The target is the DNA-binding protein YbaB from Pseudonocardiaceae.

Target sequence: MAHPFPVIGAGPDLREWRRMLLALRELSDTVTAAADSADGLITATVSARGELLDLWLDQRIYRRSDSARLAADITGTVREAACQARARVAAELDEMLRRTW

Starting antibody Fv, with VH and VL each numbered sequentially: VH: EVQLVESGGGLVQPGGSLRLSCAASGFDIFVLGMSWVRQAPGKGLEWVSLIDNNGDTYYADSVKGRFIISRDNSKNTLYLQMNSLRAEDTAVYYCAREFMDRSFNVWGQGTTVTVSS VL: DIQLTQSPSFLSASVGDRVTITCRASQGISTYLAWYQQKPGKAPKLLIYGASYLHSGVPSRFSGSGSGTEFKLTISSLQPEDFATYYCQQSYDPGPYTFGQGTRLEIK

Predicted structure:
């Protein structure tokens, strides 16, 4: 049953939520994003599911003597790519939801 | 695993009708927008029609009033009913699935329609 | 309708070359532009969506840029398998979508 107020086209019902969840799955499986570290020596590619797909390290990275800093830079770059991938899927789903209502 | 397979193409006389089918597997046909895109021999791509995720339909001006896009969710199949066919409708017809920003990331291999006396 | 004009219509280049193809829109389309590669007898393949986002599985030598009315597809180091026809496509208005006329890229 619809809400207590007279609204034509009330928010998504269960079938429309299922459709949106299926769309989320389809998009998250294929949408990826890449991010670069601030110095440009690290590039990470991550899927919207959060999977690390590729990690590129410039030859100059091997000149570093601080492994803790290197690990932090890689982690930050991976996190940024994941954030970008998820944001793109979220934006597309928001657009699809606006079109439904 | 996601596939689109077109069928129903053939030779038809001007003024005739033909119905194209596009069978989807690996995803539900109603989840994302679906389009027909055609390519005349030796020519570029031309968008023909769209049915979006809400079921709203859109047509290129060149086919509006003559073509009807539809889908049957129980058969997981997209259709293009083509009426009043003209010689300029001769093309390979692809079905395609929408992706991010209304791009198309899944395409069938196409079915050929020839409109000739 | 929003018209897309590609330049050049034909391009001859050597393996290893950097290649740029331009797509111009008759009005602003924000970043609603996609790039496709098509080889003879095959369906188009999505390369770039949203003007600049690389589709999954597409080699990183492909890149896209631009917004508004002018967009570019760049191949940084041409490979033998890149010889094909390239199309831009706009999706700014919900139908009609339009394609550019194509750019045929051949071996010099």
């Amino acid at each position: 049953m619809a809400h207590p107020f007279p609204v034509i086209g009330a928010g998504p019902d269960l079938r429309e939520w299922r459709r949106m969840l299926l769309a989320l799955r389809e998009l998250s499986d294929t949408v990826t994003a890449a991010a670069d570290s601030a110095d440009g020596l690290i590039t990470a590619t991550v899927s919207a599911r959060g999977e690390l797909l590729d990690l590129w390290l410039d030859q100059r990275i091997y000149r570093r003597s601080d492994s803790a800093r290197l690990a932090a830079d890689i982690t930050g770059t991976v996190r940024e790519a994941a954030c970008q991938a998820r944001a793109r899927v979220a934006a597309e789903l928001d657009e699809m939801l606006r079109r439904t209502w | 695993e996601v596939q689109l397979v077109e069928s129903g193409g053939g030779l038809v006389q001007p003024g005739g009708s033909l119905r194209l089918s596009c069978a989807a597997s690996g995803f539900d046909i109603f989840v994302l927008g679906m389009s027909w895109v055609r390519q005349a021999p030796g020519k570029g791509l031309e968008w023909v029609s769209l049915i979006d995720n809400n079921g709203d339909t859109y047509y290129a001006d060149s086919v509006k009033g003559r073509f009807i896009i539809s889908r049957d969710n129980s058969k997981n199949t997209l259709y293009l009913q083509m009426n009043s066919l003209r010689a300029e409708d001769t093309a390979v017809y692809y079905c395609a699935r929408e992706f991010m920003d209304r791009s198309f990331n899944v395409w069938g291999q196409g079915t050929t329609v020839t409109v000739s006396s | 309708d929003i018209q897309l004009t590609q330049s050049p219509s034909f391009l001859s280049a050597s393996v290893g070359d950097r290649v740029t193809i331009t797509c111009r829109a008759s009005q602003g389309i924000s970043t609603y532009l996609a790039w496709y590669q098509q080889k003879p007898g095959k369906a188009p393949k999505l390369l770039i969506y949203g003007a600049s986002y690389l589709h999954s599985g597409v080699p990183s030598r492909f890149s896209g840029s631009g917004s508004g009315t002018e967009f570019k597809l760049t191949i940084s180091s041409l490979q033998p398998e890149d010889f094909a026809t390239y199309y831009c496509q706009q999706s700014y208005d919900p139908g009609p979508y339009t394609f550019g006329q194509g750019t045929r890229l051949e071996i010099k």

All structures and outcomes here were computed rather than measured, so every statement about binding is a prediction drawn from a modeled interface.

The first variant, VH N53->T, was predicted to be strongly deleterious relative to the starting design. N53, in CDR-H2, had rested against M96 on a helix of the target, and with threonine the antibody could no longer be placed reliably. Threonine branches at its beta carbon and may have fit poorly in this arrangement of the loop. The starting design remained the baseline.

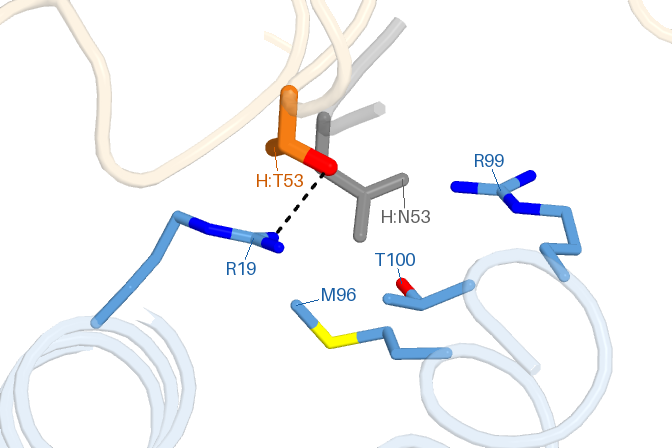
VH N53->T near target R19, M96, R99 and T100, with the old side chain in gray, the new one in orange and target residues in blue. Dashes in these pictures mark polar contacts in a single prediction; the text counts only contacts that most of the models share.

VH M100->A together with VH N105->Y was computed to be highly unfavorable. Both positions lie in CDR-H3, where M100 had lain against target L27, V31, R88 and E92, while N105 only grazed T30. The variant had no dependable binding mode. Alanine removes most of methionine's nonpolar surface and tyrosine adds bulk at the rim, so either could have been responsible.

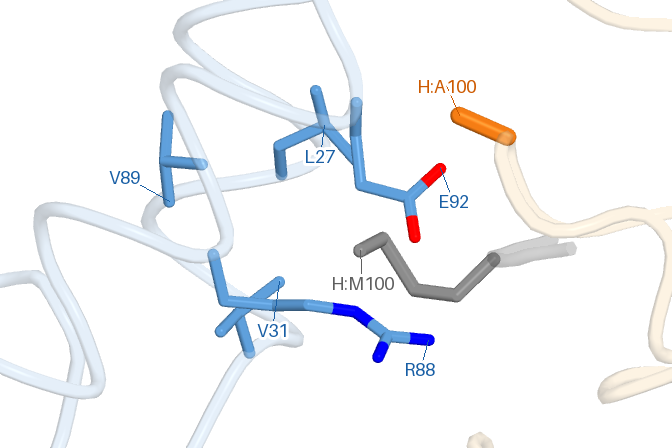
VH M100->A with target L27, V31, R88, V89 and E92.

Pairing VH L32->I with VH R102->G was predicted to destabilize the complex severely. L32 in CDR-H1 had made a hydrophobic contact with target M96, and R102 in CDR-H3 had sat near the like-charged target R99. Glycine removes that repulsion but also loosens the backbone, and isoleucine moves leucine's branch closer to the main chain. With no trustworthy pose, the two effects could not be separated.

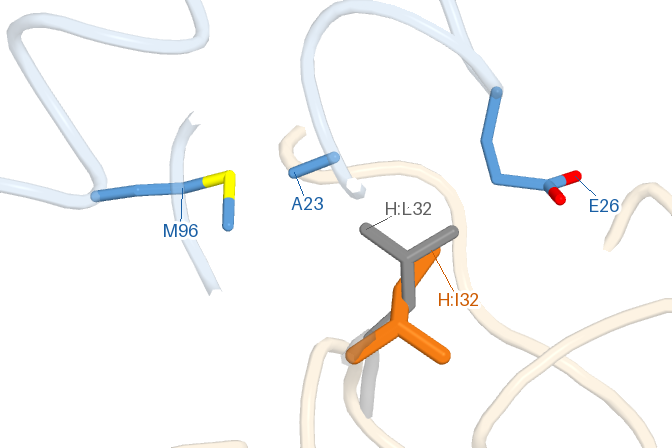
VH L32->I, laid onto the baseline pose, with target A23, E26 and M96.

For VH N105->K combined with VL Y53->W, the predicted effect was strongly negative. VH N105 had been marginal to the interface, but VL Y53 in CDR-L2 had leaned on target R88, a common pairing of an aromatic ring with arginine. The new model left the antibody's position uncertain. The larger indole may not have fit, or the added positive charge may have been unwelcome.

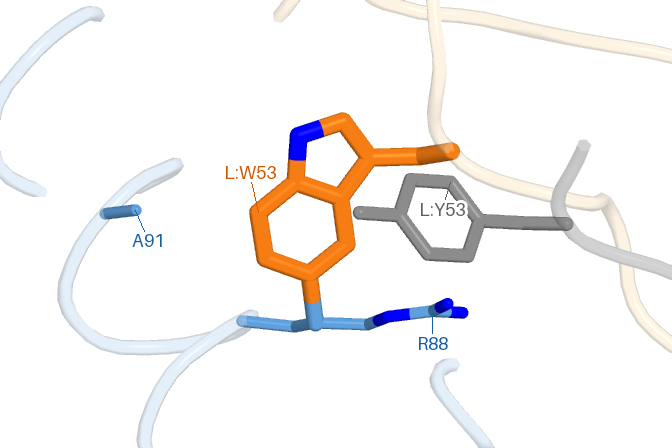
VL Y53->W beside target R88 and A91.

VH N54->D was predicted to be very damaging. This CDR-H2 asparagine had hydrogen-bonded to the backbone of target R99 and to T100, whose surface it also touched. Aspartate has almost the same shape, yet gave no reliable complex. It cannot donate a hydrogen bond from its side chain and is costly to bury, which suggests that the neutral amide suited the end of this helix better.

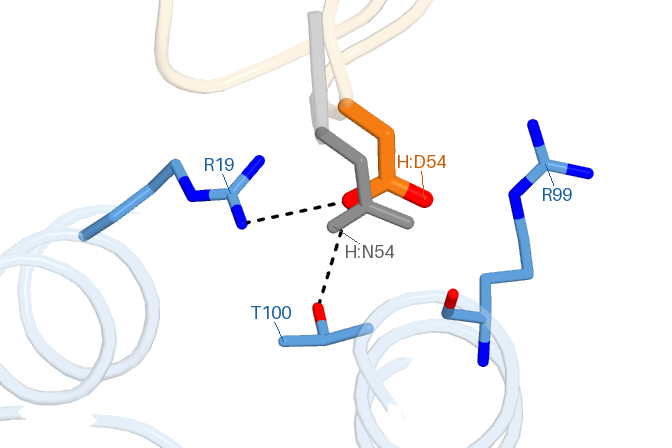
VH N54->D with target R19, R99 and T100.

The double mutation VH M100->I and VH D101->S was computed to be markedly unfavorable. Next to the broad contact made by M100, D101 had formed a backbone hydrogen bond with target E92, although their two negative charges lay close together. Serine would have eased that repulsion, but any benefit was hidden in a variant that failed to dock convincingly.

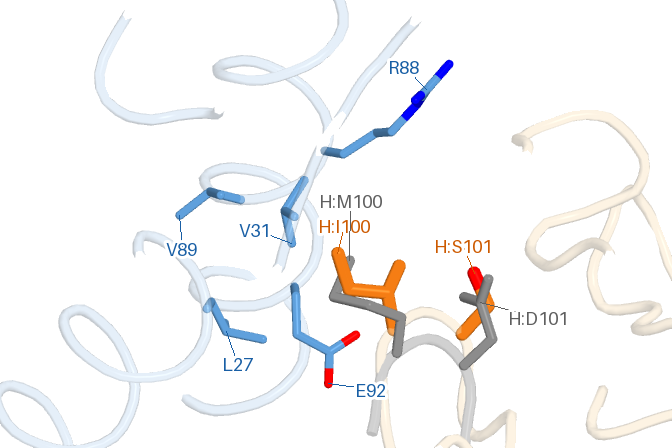
VH M100->I and D101->S with target L27, V31, R88, V89 and E92.

VH D101->R was predicted to be strongly deleterious. On charge alone, arginine looked well matched to target E92, but no credible pose emerged in which to see such a pair. The contacts did not explain this result. One possibility is that aspartate helped shape CDR-H3 and so positioned the backbone hydrogen bond.

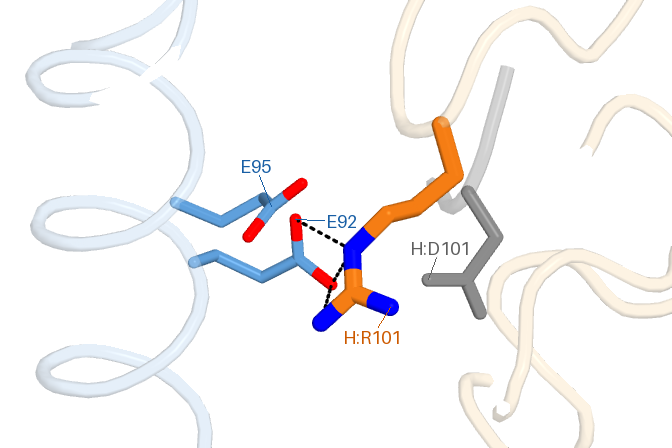
VH D101->R near target E92 and E95.

Introducing VH V31->K with VL Y49->H was predicted to destabilize the complex greatly. VH V31 in CDR-H1 had sat against target L22 and A23, while the framework residue VL Y49 had brushed target V31, T32 and R88. The modeled binding mode became unreliable. Lysine brings a charge to a nonpolar patch and histidine offers a smaller, more polar ring, so neither could be blamed alone.

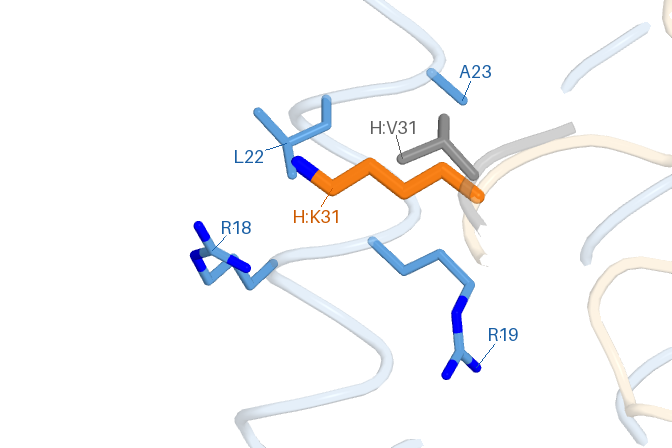
VH V31->K, laid onto the baseline pose, with target R18, R19, L22 and A23.

On its own, VH M100->I had a strongly negative predicted effect, showing that it was enough to upset the interface without D101->S. Isoleucine is hydrophobic, but it did not sustain a well-defined complex. Methionine's long, flexible chain was probably needed to reach from target L27 and V31 across to R88 and E92 on the other helix, which alanine could not do either.

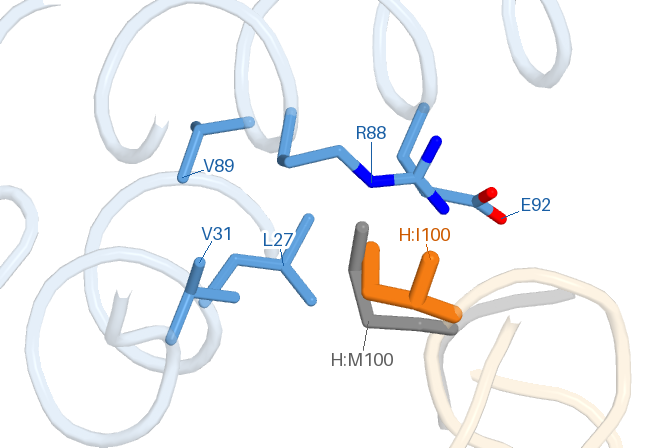
VH M100->I with target L27, V31, R88, V89 and E92.

VH R102->L was predicted to be highly damaging. Leucine removed the positive charge near target R99, yet the antibody lost its defined placement, as it had in the variant containing glycine here. The arginine apparently contributed something that outweighed the repulsion, perhaps an attraction to the acidic residues on the same target helix.

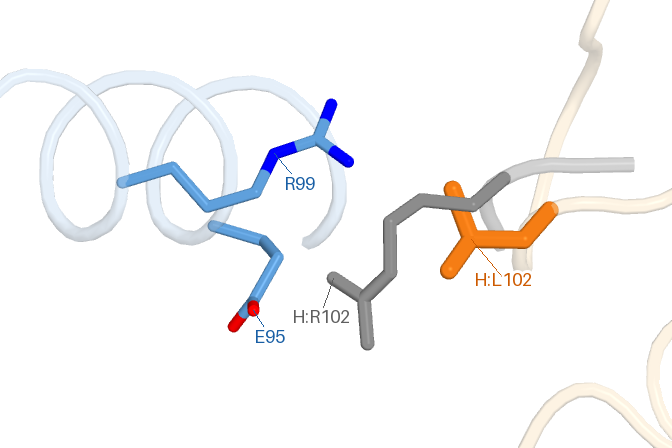
VH R102->L near target E95 and R99.

VH V31->I was predicted to be beneficial. Isoleucine kept valine's contacts with target L22 and A23 and also reached E26, one helical turn farther along. The extra carbon probably filled a little more space while preserving the nonpolar, beta-branched character that the lysine variant had given up. This variant became the baseline.

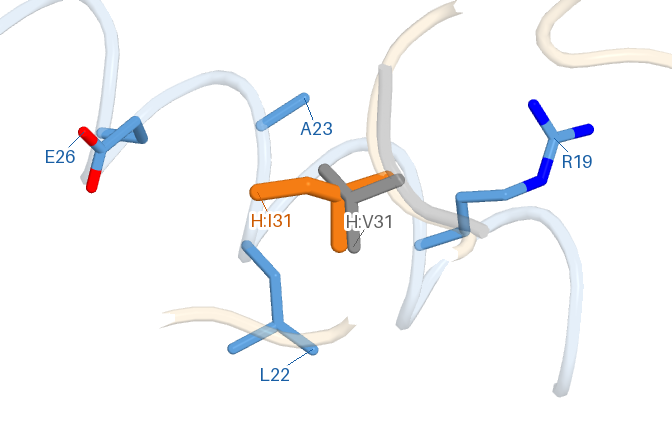
VH V31->I with target R19, L22, A23 and E26.

Made on that new baseline, VL Y49->F was computed to be very unfavorable. Tyrosine had only skimmed target V31, T32 and R88, but removing its hydroxyl left the pose in doubt. Such light contacts did not account for so large an effect, though the hydroxyl may have had a supporting role at the edge of the site.

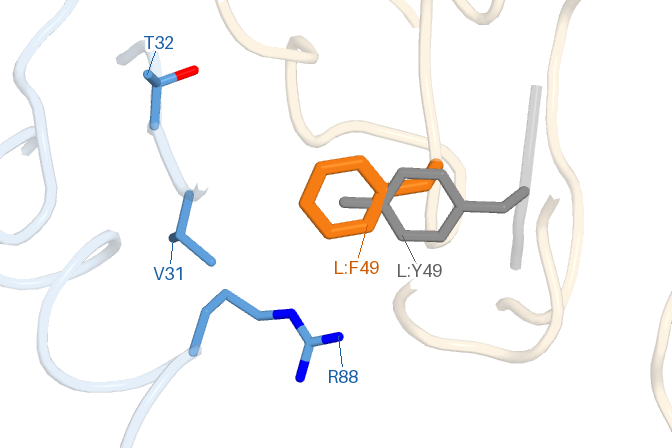
VL Y49->F with target V31, T32 and R88.

VH F99->I was predicted to destabilize the complex sharply. The CDR-H3 phenylalanine had covered target L27, T30 and V31, a largely nonpolar patch where a helix runs into a loop. With isoleucine, no dependable arrangement was found. A compact aliphatic side chain probably could not cover the same area as the flat ring.

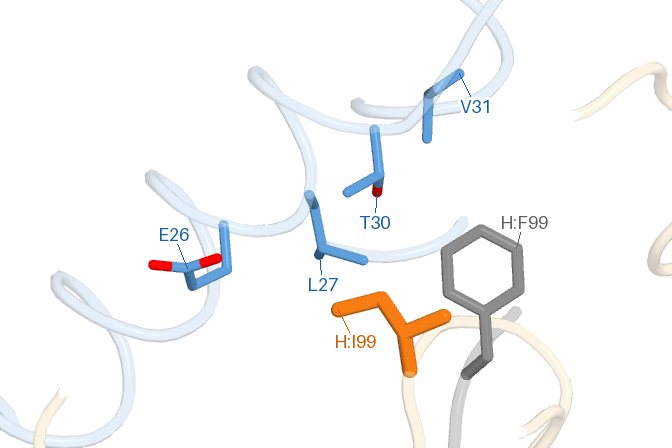
VH F99->I with target E26, L27, T30 and V31.

The predicted effect of VL Y49->L was strongly negative. Leucine lacks both the ring and the hydroxyl that had lain near target V31, T32 and R88, and it gave no settled pose. Taken with the phenylalanine and histidine variants, this suggested a need for tyrosine in particular, possibly to support the neighboring loops.

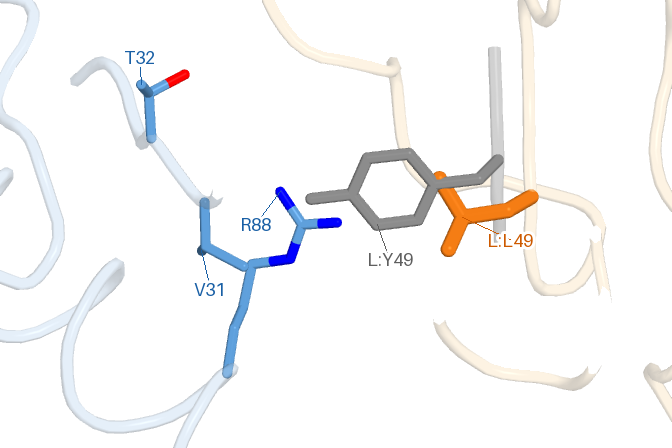
VL Y49->L with target V31, T32 and R88.

VH F99->L was predicted to be severely deleterious. Leucine branches at the same carbon as phenylalanine, but it too failed to hold the antibody in a clear position over target L27, T30 and V31. Since both aliphatic replacements fared badly, the size and flatness of the ring seemed to matter beyond hydrophobicity alone.

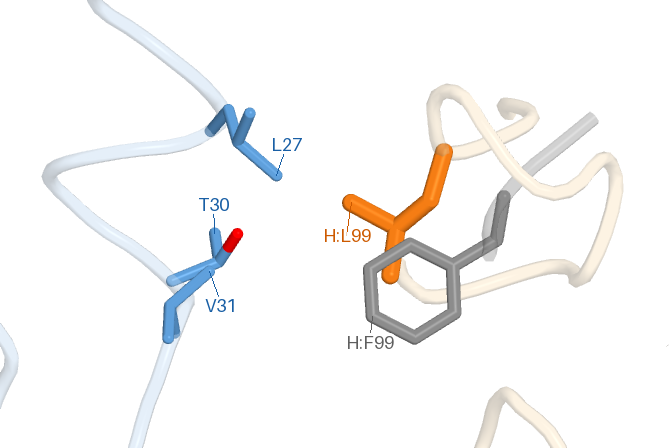
VH F99->L with target L27, T30 and V31.

VH R102->D was computed to be highly unfavorable. In the baseline carrying VH I31, R102 formed a salt bridge with target E95 while still lying near R99. Aspartate might have attracted R99, but would have faced E95 with a like charge, and the resulting pose was unreliable. Loss of the pairing with E95 was a plausible common cause for the glycine, leucine and aspartate results.

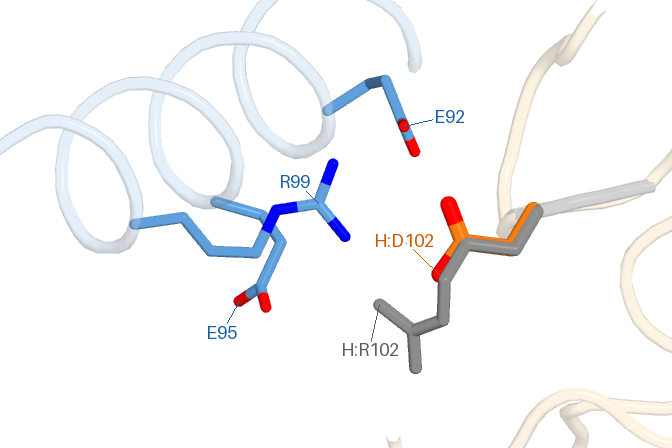
VH R102->D, laid onto the baseline pose, with target E92, E95 and R99.

VH D52->Y was predicted to stabilize the complex. The CDR-H2 aspartate had made no consistent contact with the target, whereas tyrosine lay against target R99 and hydrogen-bonded to it. Its ring and hydroxyl suit arginine, which has both a long aliphatic stem and a polar tip. The surroundings adjusted as well: VH N53 gained contact with target R19 and VL P94 with R99, while VH N54 lost its hydrogen bond to T100. The gains apparently outweighed that loss, and this variant became the baseline.

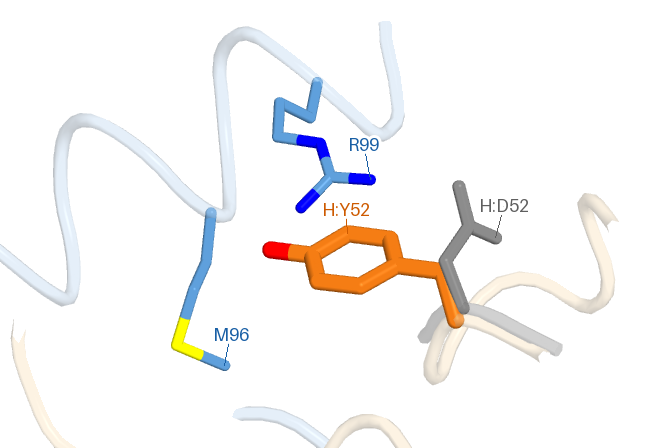
VH D52->Y with target M96 and R99.

VH N53->T together with VL I29->N was predicted to be advantageous, and both mutations were kept. Threonine preserved the contact and backbone hydrogen bond that N53 by then made with target R19, while VL position 29, in CDR-L1, had no steady contact with the target before or after. Elsewhere, VH Y52 gained contact with target T100, and VH E98 formed a salt bridge with R99.

Neither mutation could be credited alone. Still, N53->T had been strongly deleterious in the starting design, where position 53 lay against target M96. Its acceptance here may have reflected the shift toward R19, or help from the VL mutation.

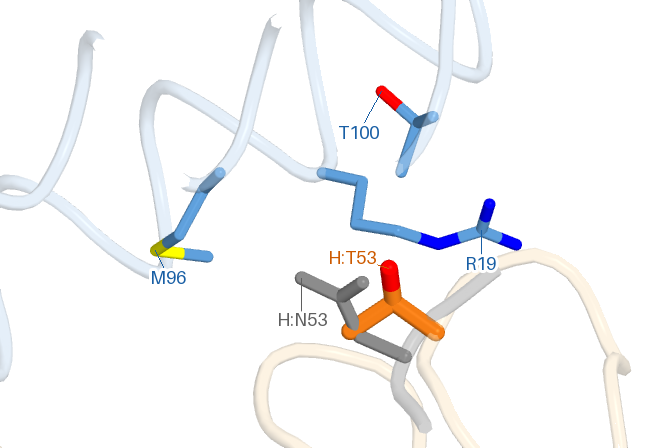
VH N53->T with target R19, M96 and T100.

That variant was the best design overall. It carried VH V31->I, D52->Y and N53->T with VL I29->N, had a confidently modeled interface, and was predicted to bind far better than the starting design.

Final sequence: VH: EVQLVESGGGLVQPGGSLRLSCAASGFDIFILGMSWVRQAPGKGLEWVSLIYTNGDTYYADSVKGRFIISRDNSKNTLYLQMNSLRAEDTAVYYCAREFMDRSFNVWGQGTTVTVSS VL: DIQLTQSPSFLSASVGDRVTITCRASQGNSTYLAWYQQKPGKAPKLLIYGASYLHSGVPSRFSGSGSGTEFKLTISSLQPEDFATYYCQQSYDPGPYTFGQGTRLEIK

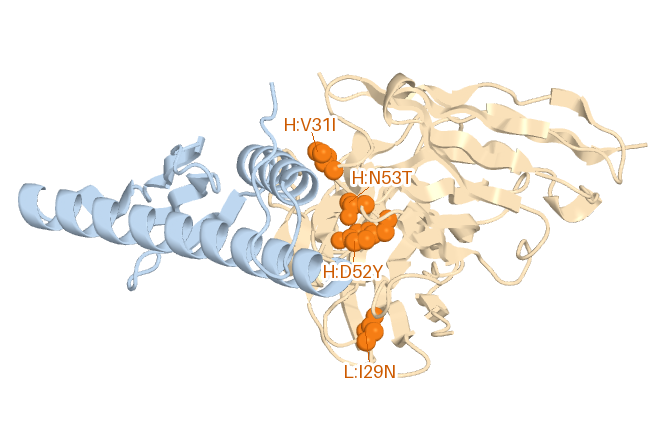
The final complex, with the target in pale blue, the antibody in pale orange and side chains that differ from the start as orange spheres.

For this target, the predictions favor nonpolar side chains of well-matched shape across the helical surface. These are an aromatic ring at VH 99 over target L27, T30 and V31, a long, flexible methionine at VH 100 reaching R88 and E92, and isoleucine at VH 31 against L22, A23 and E26. VH F30 on target R19 and L22, and VH L32 on M96, completed this surface, though neither was tested alone.

Around it, the predictions favor tyrosines beside the target's arginines, with VH Y52 at R99 and VL Y49 and Y53 near R88, and a neutral amide at VH 54 beside T100. They also favor keeping the salt bridges from VH R97, E98 and R102 to target E26, R99 and E95, respectively, and the backbone hydrogen bonds from VH 53 to R19 and VH D101 to E92.

They argue against shortening VH M100, making VH F99 aliphatic, charging VH 54, or replacing VL Y49 because its contacts look slight. Changing VH D101 or R102 merely to relieve a nearby like charge was also disfavored. The single mutations predicted to help added contact while keeping the central residues in place, and the two results at VH 53 suggest judging each mutation in the background where it will be used.